The target is a macro domain-containing protein from Sphingobacteriaceae: MMDSEDVIQVNTVGVMGKGIALQFKNEFAYNYSVYRKACLAGEFKVGNLLVVEDINLLLGERLIINFPTKTHWRLPSEYNYIEQGLLSLATFMVR

The starting binder is a nanobody of 122 residues: QVQLQESGGGLVQAGGSLRLSCAAAGRDSTIYEYGWFRQAPGKEREFVGTMFVPGGTTYYADSVKGRFIISRDNAKNTVYLQMNSLKPEDTAVYYCAAKAPYSSSRRPNVYWGQGTQVTVSS

The site combines a helical stretch of the target, including N26, E27, A29 and Y30, with a strand running through E53, D54, I55 and N56 into a loop bearing L57 and L58. It thus mixes acidic and hydrophobic side chains with accessible backbone. Residues are numbered sequentially along each chain, without an antibody numbering scheme, and mutations are always in the binder. All structures and binding outcomes here are computed, not measured. Each variant is made from the running best, initially the starting design, and compared with it.

Y59→N shortens a CDR2 tyrosine that hydrogen-bonds to target E27 and lies against both E27 and L58. After this mutation, the binder likely binds far more loosely. The model cannot place it reliably on the target. Asparagine can form hydrogen bonds too, but probably lacks the reach and ring surface to serve both neighbors.

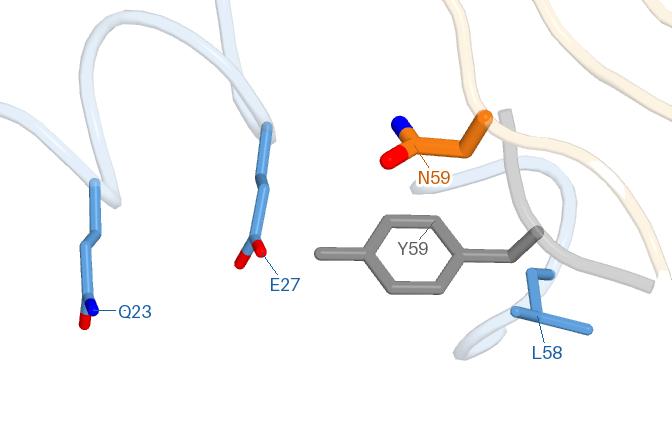
Y59→N beside target Q23, E27 and L58, with the old side chain gray, the new one orange and target residues blue. In every panel, a dashed line is a polar contact in that particular model; the text goes by what most predictions agree on, which may be fewer bonds.

E33→V + T50→Y changes a CDR1 glutamate that touches target L57 and hydrogen-bonds to its backbone, and a CDR2 threonine that grazes L57 and L58. The binding outlook is likely strongly negative, and no dependable binding mode emerges. Valine cannot keep the side-chain hydrogen bond, and tyrosine may crowd the leucines; either could be responsible.

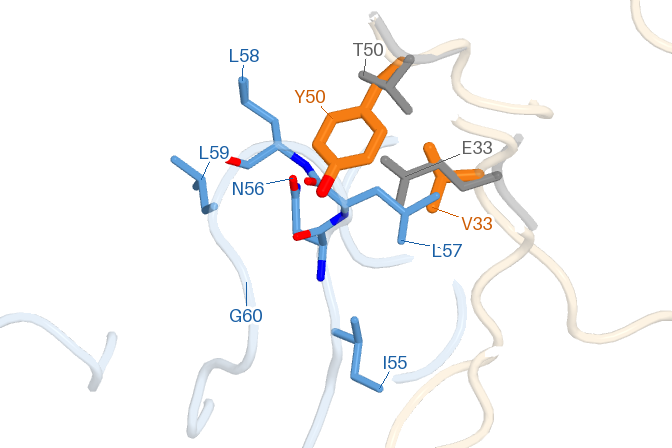
E33→V + T50→Y, overlaid on the earlier pose, beside target N56, L57 and L58.

F52→Y adds a hydroxyl to a CDR2 ring that rests against target E27 and N56. The variant is predicted to bind much worse. Its position on the target is uncertain, so the cause is hidden, but there may be no room to lengthen this side chain.

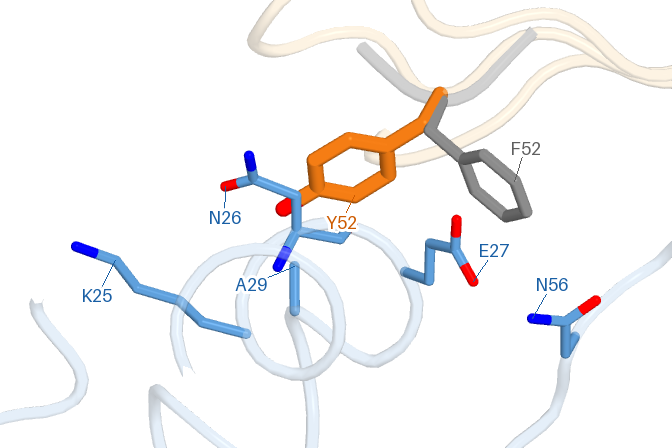
F52→Y, overlaid on the earlier pose, near target N26, E27 and N56.

V110→I enlarges a CDR3 valine in contact with target I55 and L57. After this mutation, the binder likely binds as before. Isoleucine touches the same residues, while binder R107 loses its backbone hydrogen bond to target Y30. The hydrophobic patch seems to accept the extra carbon without rewarding it. The starting design remains the running best.

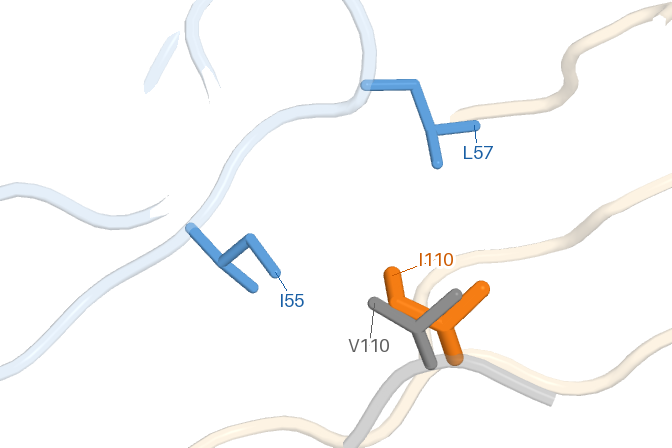
V110→I beside target I55 and L57.

Y32→V + S105→D replaces a CDR1 ring lying against target A29 and Y30, and a CDR3 serine that only brushes Y30. The binding outlook is likely neutral. Valine just reaches A29, and aspartate finds no lasting partner. Binder E33, T50 and F52 gain contact with target L58, while K99 loses its salt bridge to target D54, and R106 and R107 lose their hydrogen bonds to Y30. Gains and losses may cancel, and the pair is not kept.

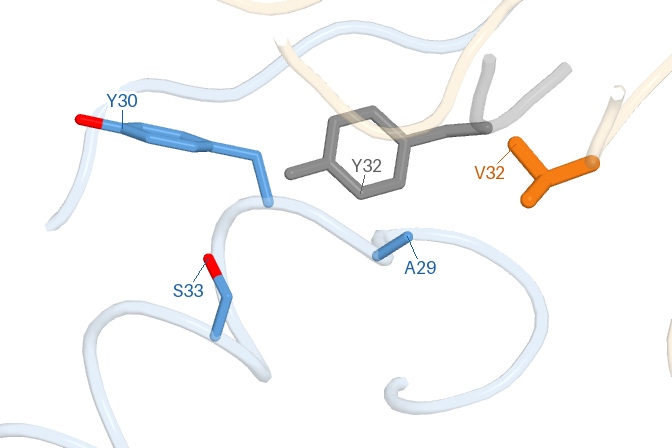
Y32→V near target A29, Y30 and S33.

K99→Y + S105→L changes that same serine and a CDR3 lysine which, besides pairing with target D54, touches I55 and hydrogen-bonds to its backbone. The variant is predicted to bind worse. Tyrosine keeps contact with I55 and hydrogen-bonds to D54 and the Y30 backbone, while leucine has no consistent contact. Despite small gains elsewhere, binder Y32 and R107 lose interactions with target Y30. The bulky ring may displace its neighbors, although the leucine could also contribute.

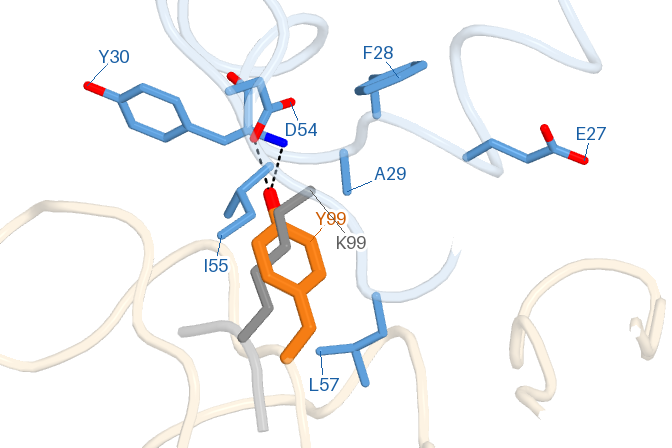
K99→Y among target Y30, D54, I55 and L57.

Y32→R + F52→M swaps two aromatic residues, one against target A29 and Y30 and the other against E27 and N56, for long, flexible ones. After these mutations, the binder likely binds far more loosely. No trustworthy complex is predicted, and the two effects cannot be separated.

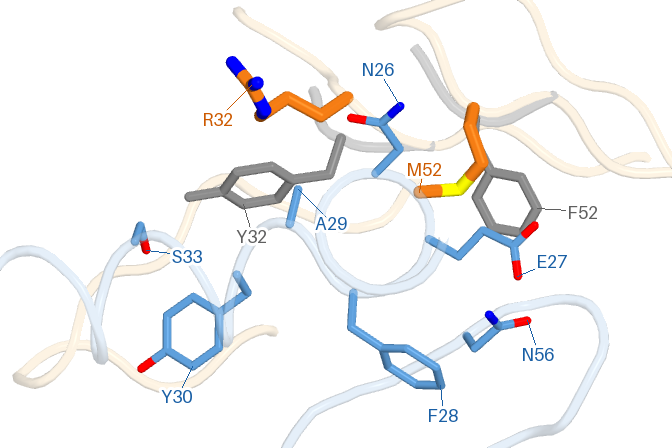
Y32→R + F52→M, overlaid on the earlier pose, near target E27, A29, Y30 and N56.

Y34→I + K99→F changes a CDR1 tyrosine at the fringe of target L57 and the lysine that engages D54 and I55. The binding outlook is likely negative, with no well-defined placement. Phenylalanine brings bulk to position 99 without tyrosine's hydrogen bonding, though losing Y34 could also disturb the nanobody's own packing.

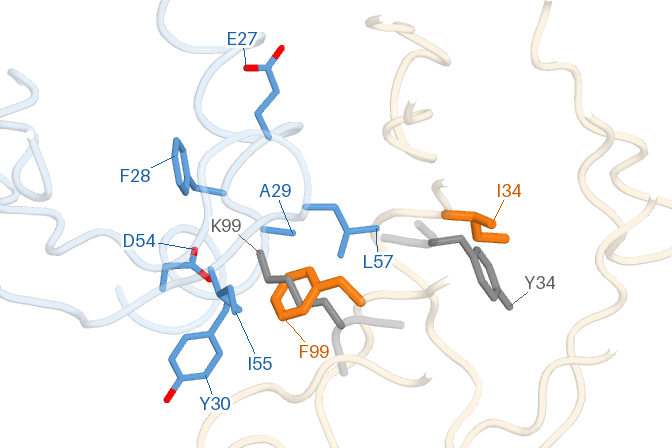
Y34→I + K99→F near target Y30, D54, I55 and L57.

T50→W puts the largest side chain where threonine lightly touches target L57 and L58. The variant is predicted to bind much worse, and the model settles on no clear arrangement. As with the earlier tyrosine here, a ring probably needs more space than the leucines leave. A light contact need not mean an empty pocket.

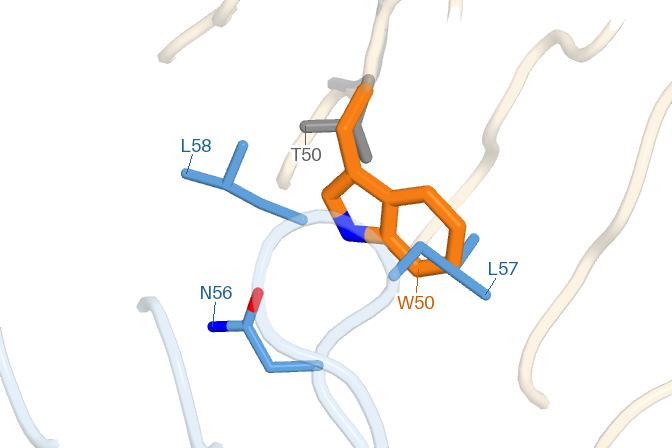
T50→W, overlaid on the earlier pose, beside target N56, L57 and L58.

E33→M + P54→N changes the glutamate bonded to the backbone of target L57 and a CDR2 proline resting on N26. After these mutations, the binder likely binds far more loosely, and its docking becomes unreliable. Methionine offers length but little hydrogen bonding, and removing proline may slacken the loop.

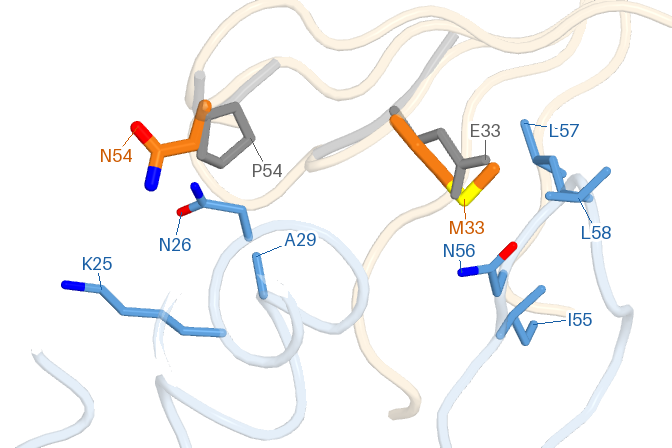
E33→M + P54→N, overlaid on the earlier pose, near target N26, A29 and L57.

E33→Q + F52→N places amides at the glutamate that engages target L57 and at the ring against E27 and N56. The binding outlook is likely positive. Glutamine keeps the contact and backbone hydrogen bond with L57 and adds contact with N56. Asparagine hydrogen-bonds to E27 and the N26 backbone. Around them, binder Y32 bonds to target S33, T50 settles against L57, and P54 shifts from N26 to A29. Removing a negative charge near an acidic surface and giving E27 a polar partner could both help, so the credit is shared. This becomes the running best.

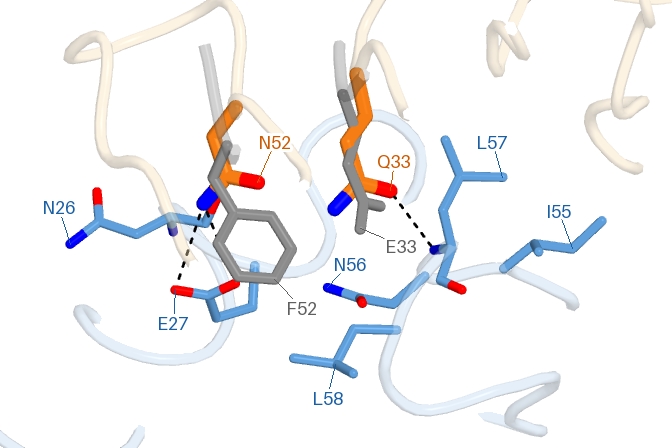
E33→Q + F52→N beside target N26, E27, N56 and L57.

Y32→R + S105→E replaces the tyrosine that now engages target A29, Y30 and S33, and the serine at the edge of Y30. The variant is predicted to bind much worse, with no convincing fit to the site. Arginine at 32 again accompanies a steep predicted loss, suggesting that it suits this helical surface poorly, but it is never tested alone.

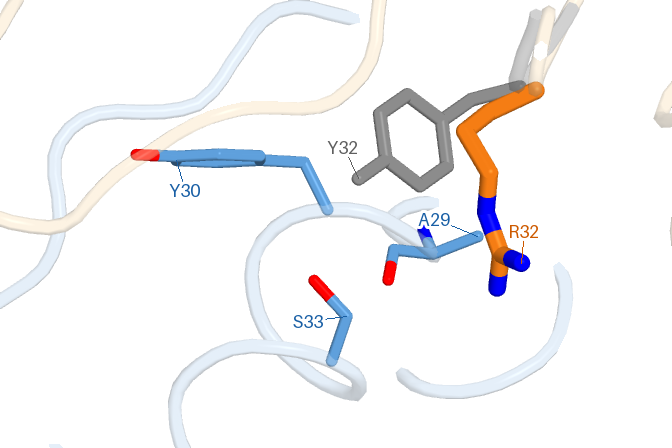
Y32→R, overlaid on the earlier pose, near target A29, Y30 and S33.

P108→D + V110→I changes a CDR3 proline nestled against target Y30, D54 and I55, and the valine against I55 and L57. After these mutations, the binder likely binds far more loosely. Isoleucine retains its contacts, but aspartate only skims I55. Binder R106 loses its bond to target Y30, and R107 disengages from E53 and E61, although Q33 and Y102 gain contacts. Since V110→I alone appeared neutral in the starting design, suspicion falls on aspartate, whose charge would repel target E53 and D54.

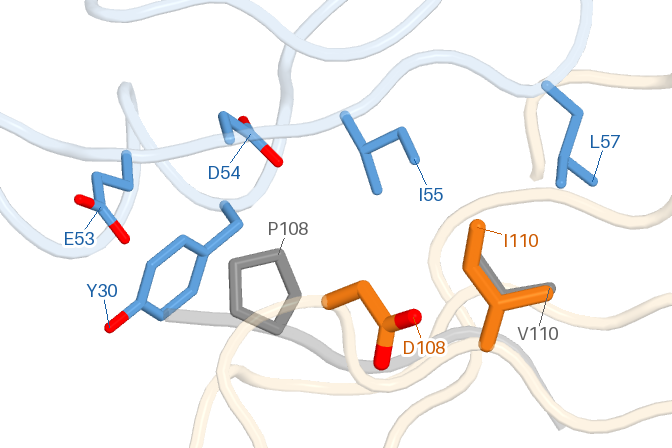
P108→D + V110→I beside target Y30, E53, D54, I55 and L57.

K99→V + S103→R replaces the lysine that engages target D54 and I55, and a CDR3 serine with no regular target contact. The variant is predicted to bind better. Valine gives up the salt bridge and hydrogen bond and sits against I55 and L57, while binder Y32 loses its bond to target S33. A compact hydrophobic group may fit here better than lysine or the rings tried earlier. Arginine makes no persistent contact, but it restores the positive charge and could contribute from a distance. Both mutations enter the running best.

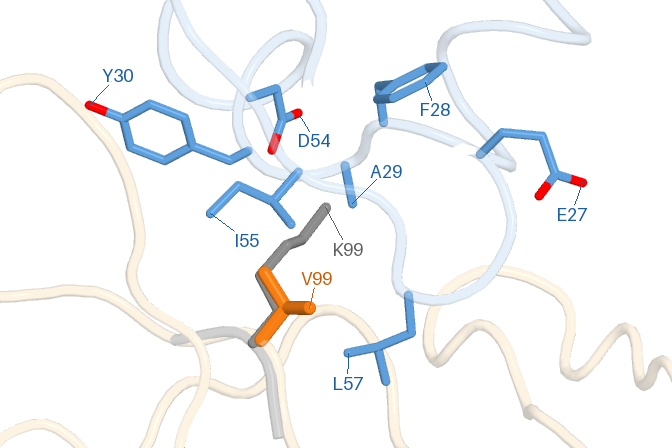
K99→V near target Y30, D54, I55 and L57.

Y32→M + Q33→L changes the tyrosine against target A29 and Y30, and the glutamine that touches N56 and bonds to the L57 backbone. After these mutations, the binder likely binds far more loosely. The model finds no secure placement. Like valine and methionine at 33, leucine cannot supply that hydrogen bond, a plausible cause, though the change at 32 may matter too.

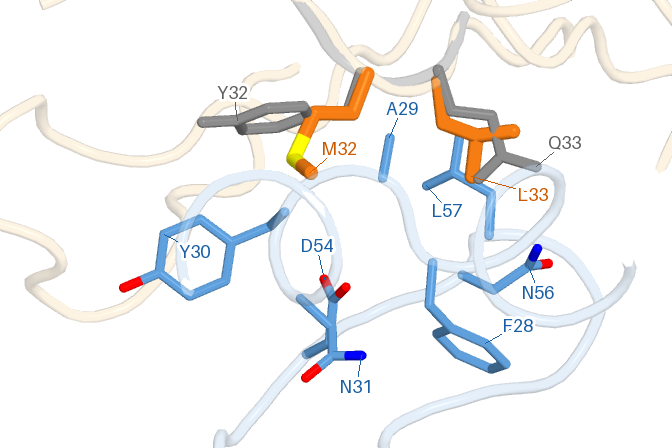
Y32→M + Q33→L, overlaid on the earlier pose, near target A29, Y30, N56 and L57.

Y102→L replaces a CDR3 tyrosine that has no consistent target partner. The binding outlook is likely neutral. Leucine also stays clear of the target, which probably explains the indifference, and the running best keeps its tyrosine.

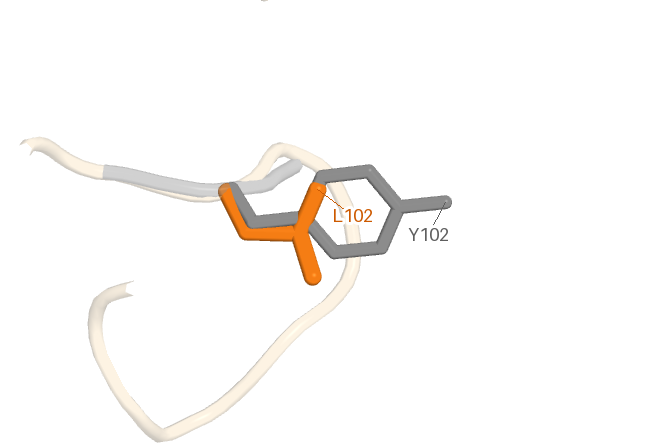
Y102→L, with no target residue near enough to draw.

G35→L + S105→L enlarges a CDR1 glycine just within reach of target L57 and the serine that brushes Y30. The variant is predicted to bind much worse, and its orientation is unresolved. A leucine in place of glycine may crowd L57 or the binder itself, but S105→L has also appeared in an earlier predicted loss and cannot be excluded.

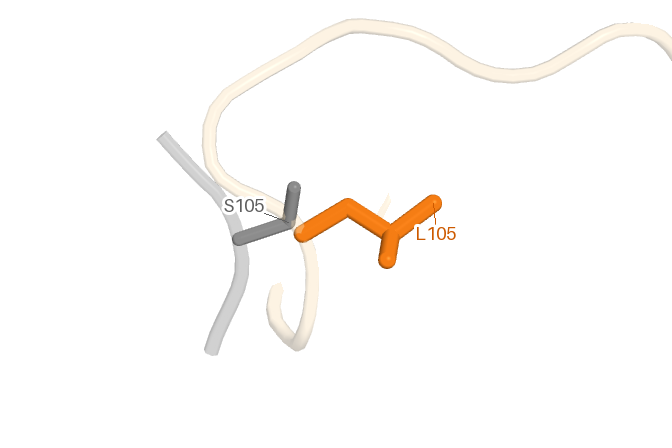
S105→L, with no target residue near enough to draw.

Y32→Q + Q33→F again changes the CDR1 pair that spans target A29, Y30, N56 and L57. After these mutations, the binder likely binds far more loosely. It is modelled in a different pose, with glutamine grazing target Q9 and phenylalanine against F67, I82 and L86. These hydrophobic contacts apparently do not compensate for leaving the original arrangement.

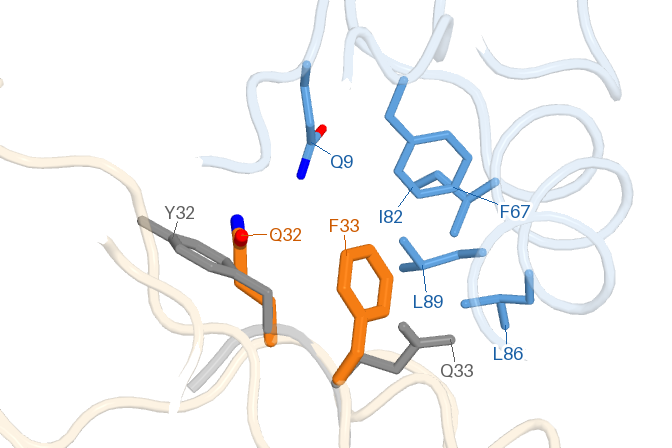
Y32→Q + Q33→F, with the old binder overlaid on the new pose, near target Q9, F67, I82 and L86.

P108→T replaces the proline against target Y30, D54 and I55. The binding outlook is likely positive. Threonine keeps contact with Y30, forms a backbone-to-backbone hydrogen bond with E53, and bonds to D54 and the I55 backbone. Binder Y32 regains target S33, F37 meets L57 and P101 meets Y30, while R106 loses its bond to Y30 and R107 its salt bridge to E61. Unlike proline, threonine has a backbone NH and a hydroxyl to offer the strand, and unlike aspartate it brings no negative charge. This likely explains the gain, and the mutation is kept.

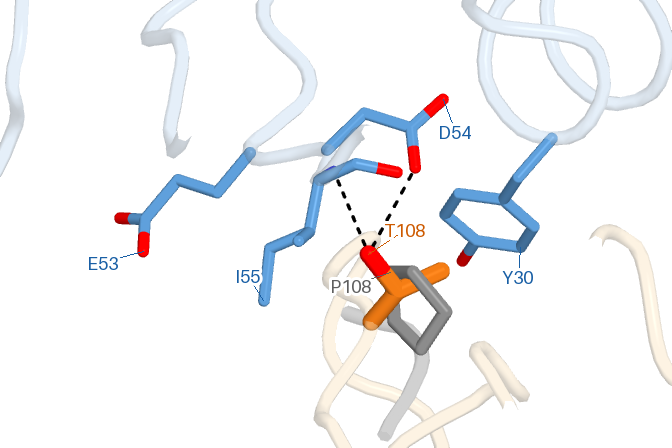
P108→T beside target Y30, E53, D54 and I55.

The best design overall carries E33→Q + F52→N + K99→V + S103→R + P108→T. It is predicted to bind far better than the start, although its modelled interface is only moderately confident.

Its sequence is: QVQLQESGGGLVQAGGSLRLSCAAAGRDSTIYQYGWFRQAPGKEREFVGTMNVPGGTTYYADSVKGRFIISRDNAKNTVYLQMNSLKPEDTAVYYCAAVAPYRSSRRTNVYWGQGTQVTVSS

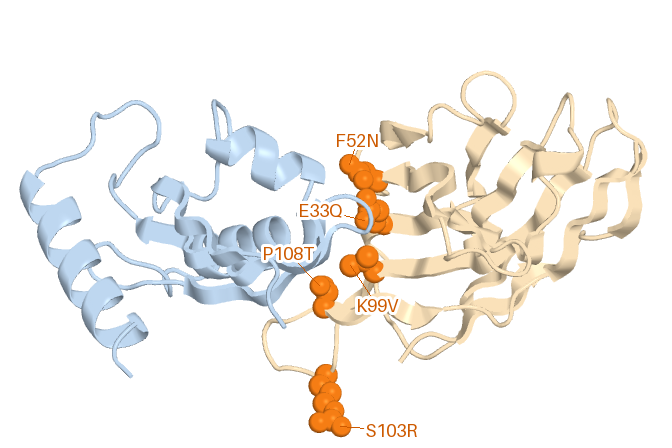
The final complex, with the target pale blue, the binder pale orange and side chains that differ from the start as orange spheres.

The predictions favor a binder that encloses target I55, L57 and L58 while meeting the nearby polar groups with uncharged hydrogen-bonding side chains. Binder A97, V99 and V110 provide compact hydrophobic surface, supported by F37, F47 and a small residue at 50. Glutamine at 33 reaches the L57 backbone, and asparagine at 52 and tyrosine at 59 engage target E27. Threonine at 108, the only gain traced to a single mutation, bonds along the strand from E53 to I55, helped by the backbone of R106. Binder Y32, P101 and R107 meet target Y30, though the ring at 32 appears dispensable in one variant.

The predictions argue against shortening Y59, putting tryptophan at 50 or tyrosine at 52, and bringing negative charge to 108. With less certainty, because the mutations come in pairs, they also disfavor hydrophobic residues at 33, rings at 99, arginine at 32 and bulk at 35.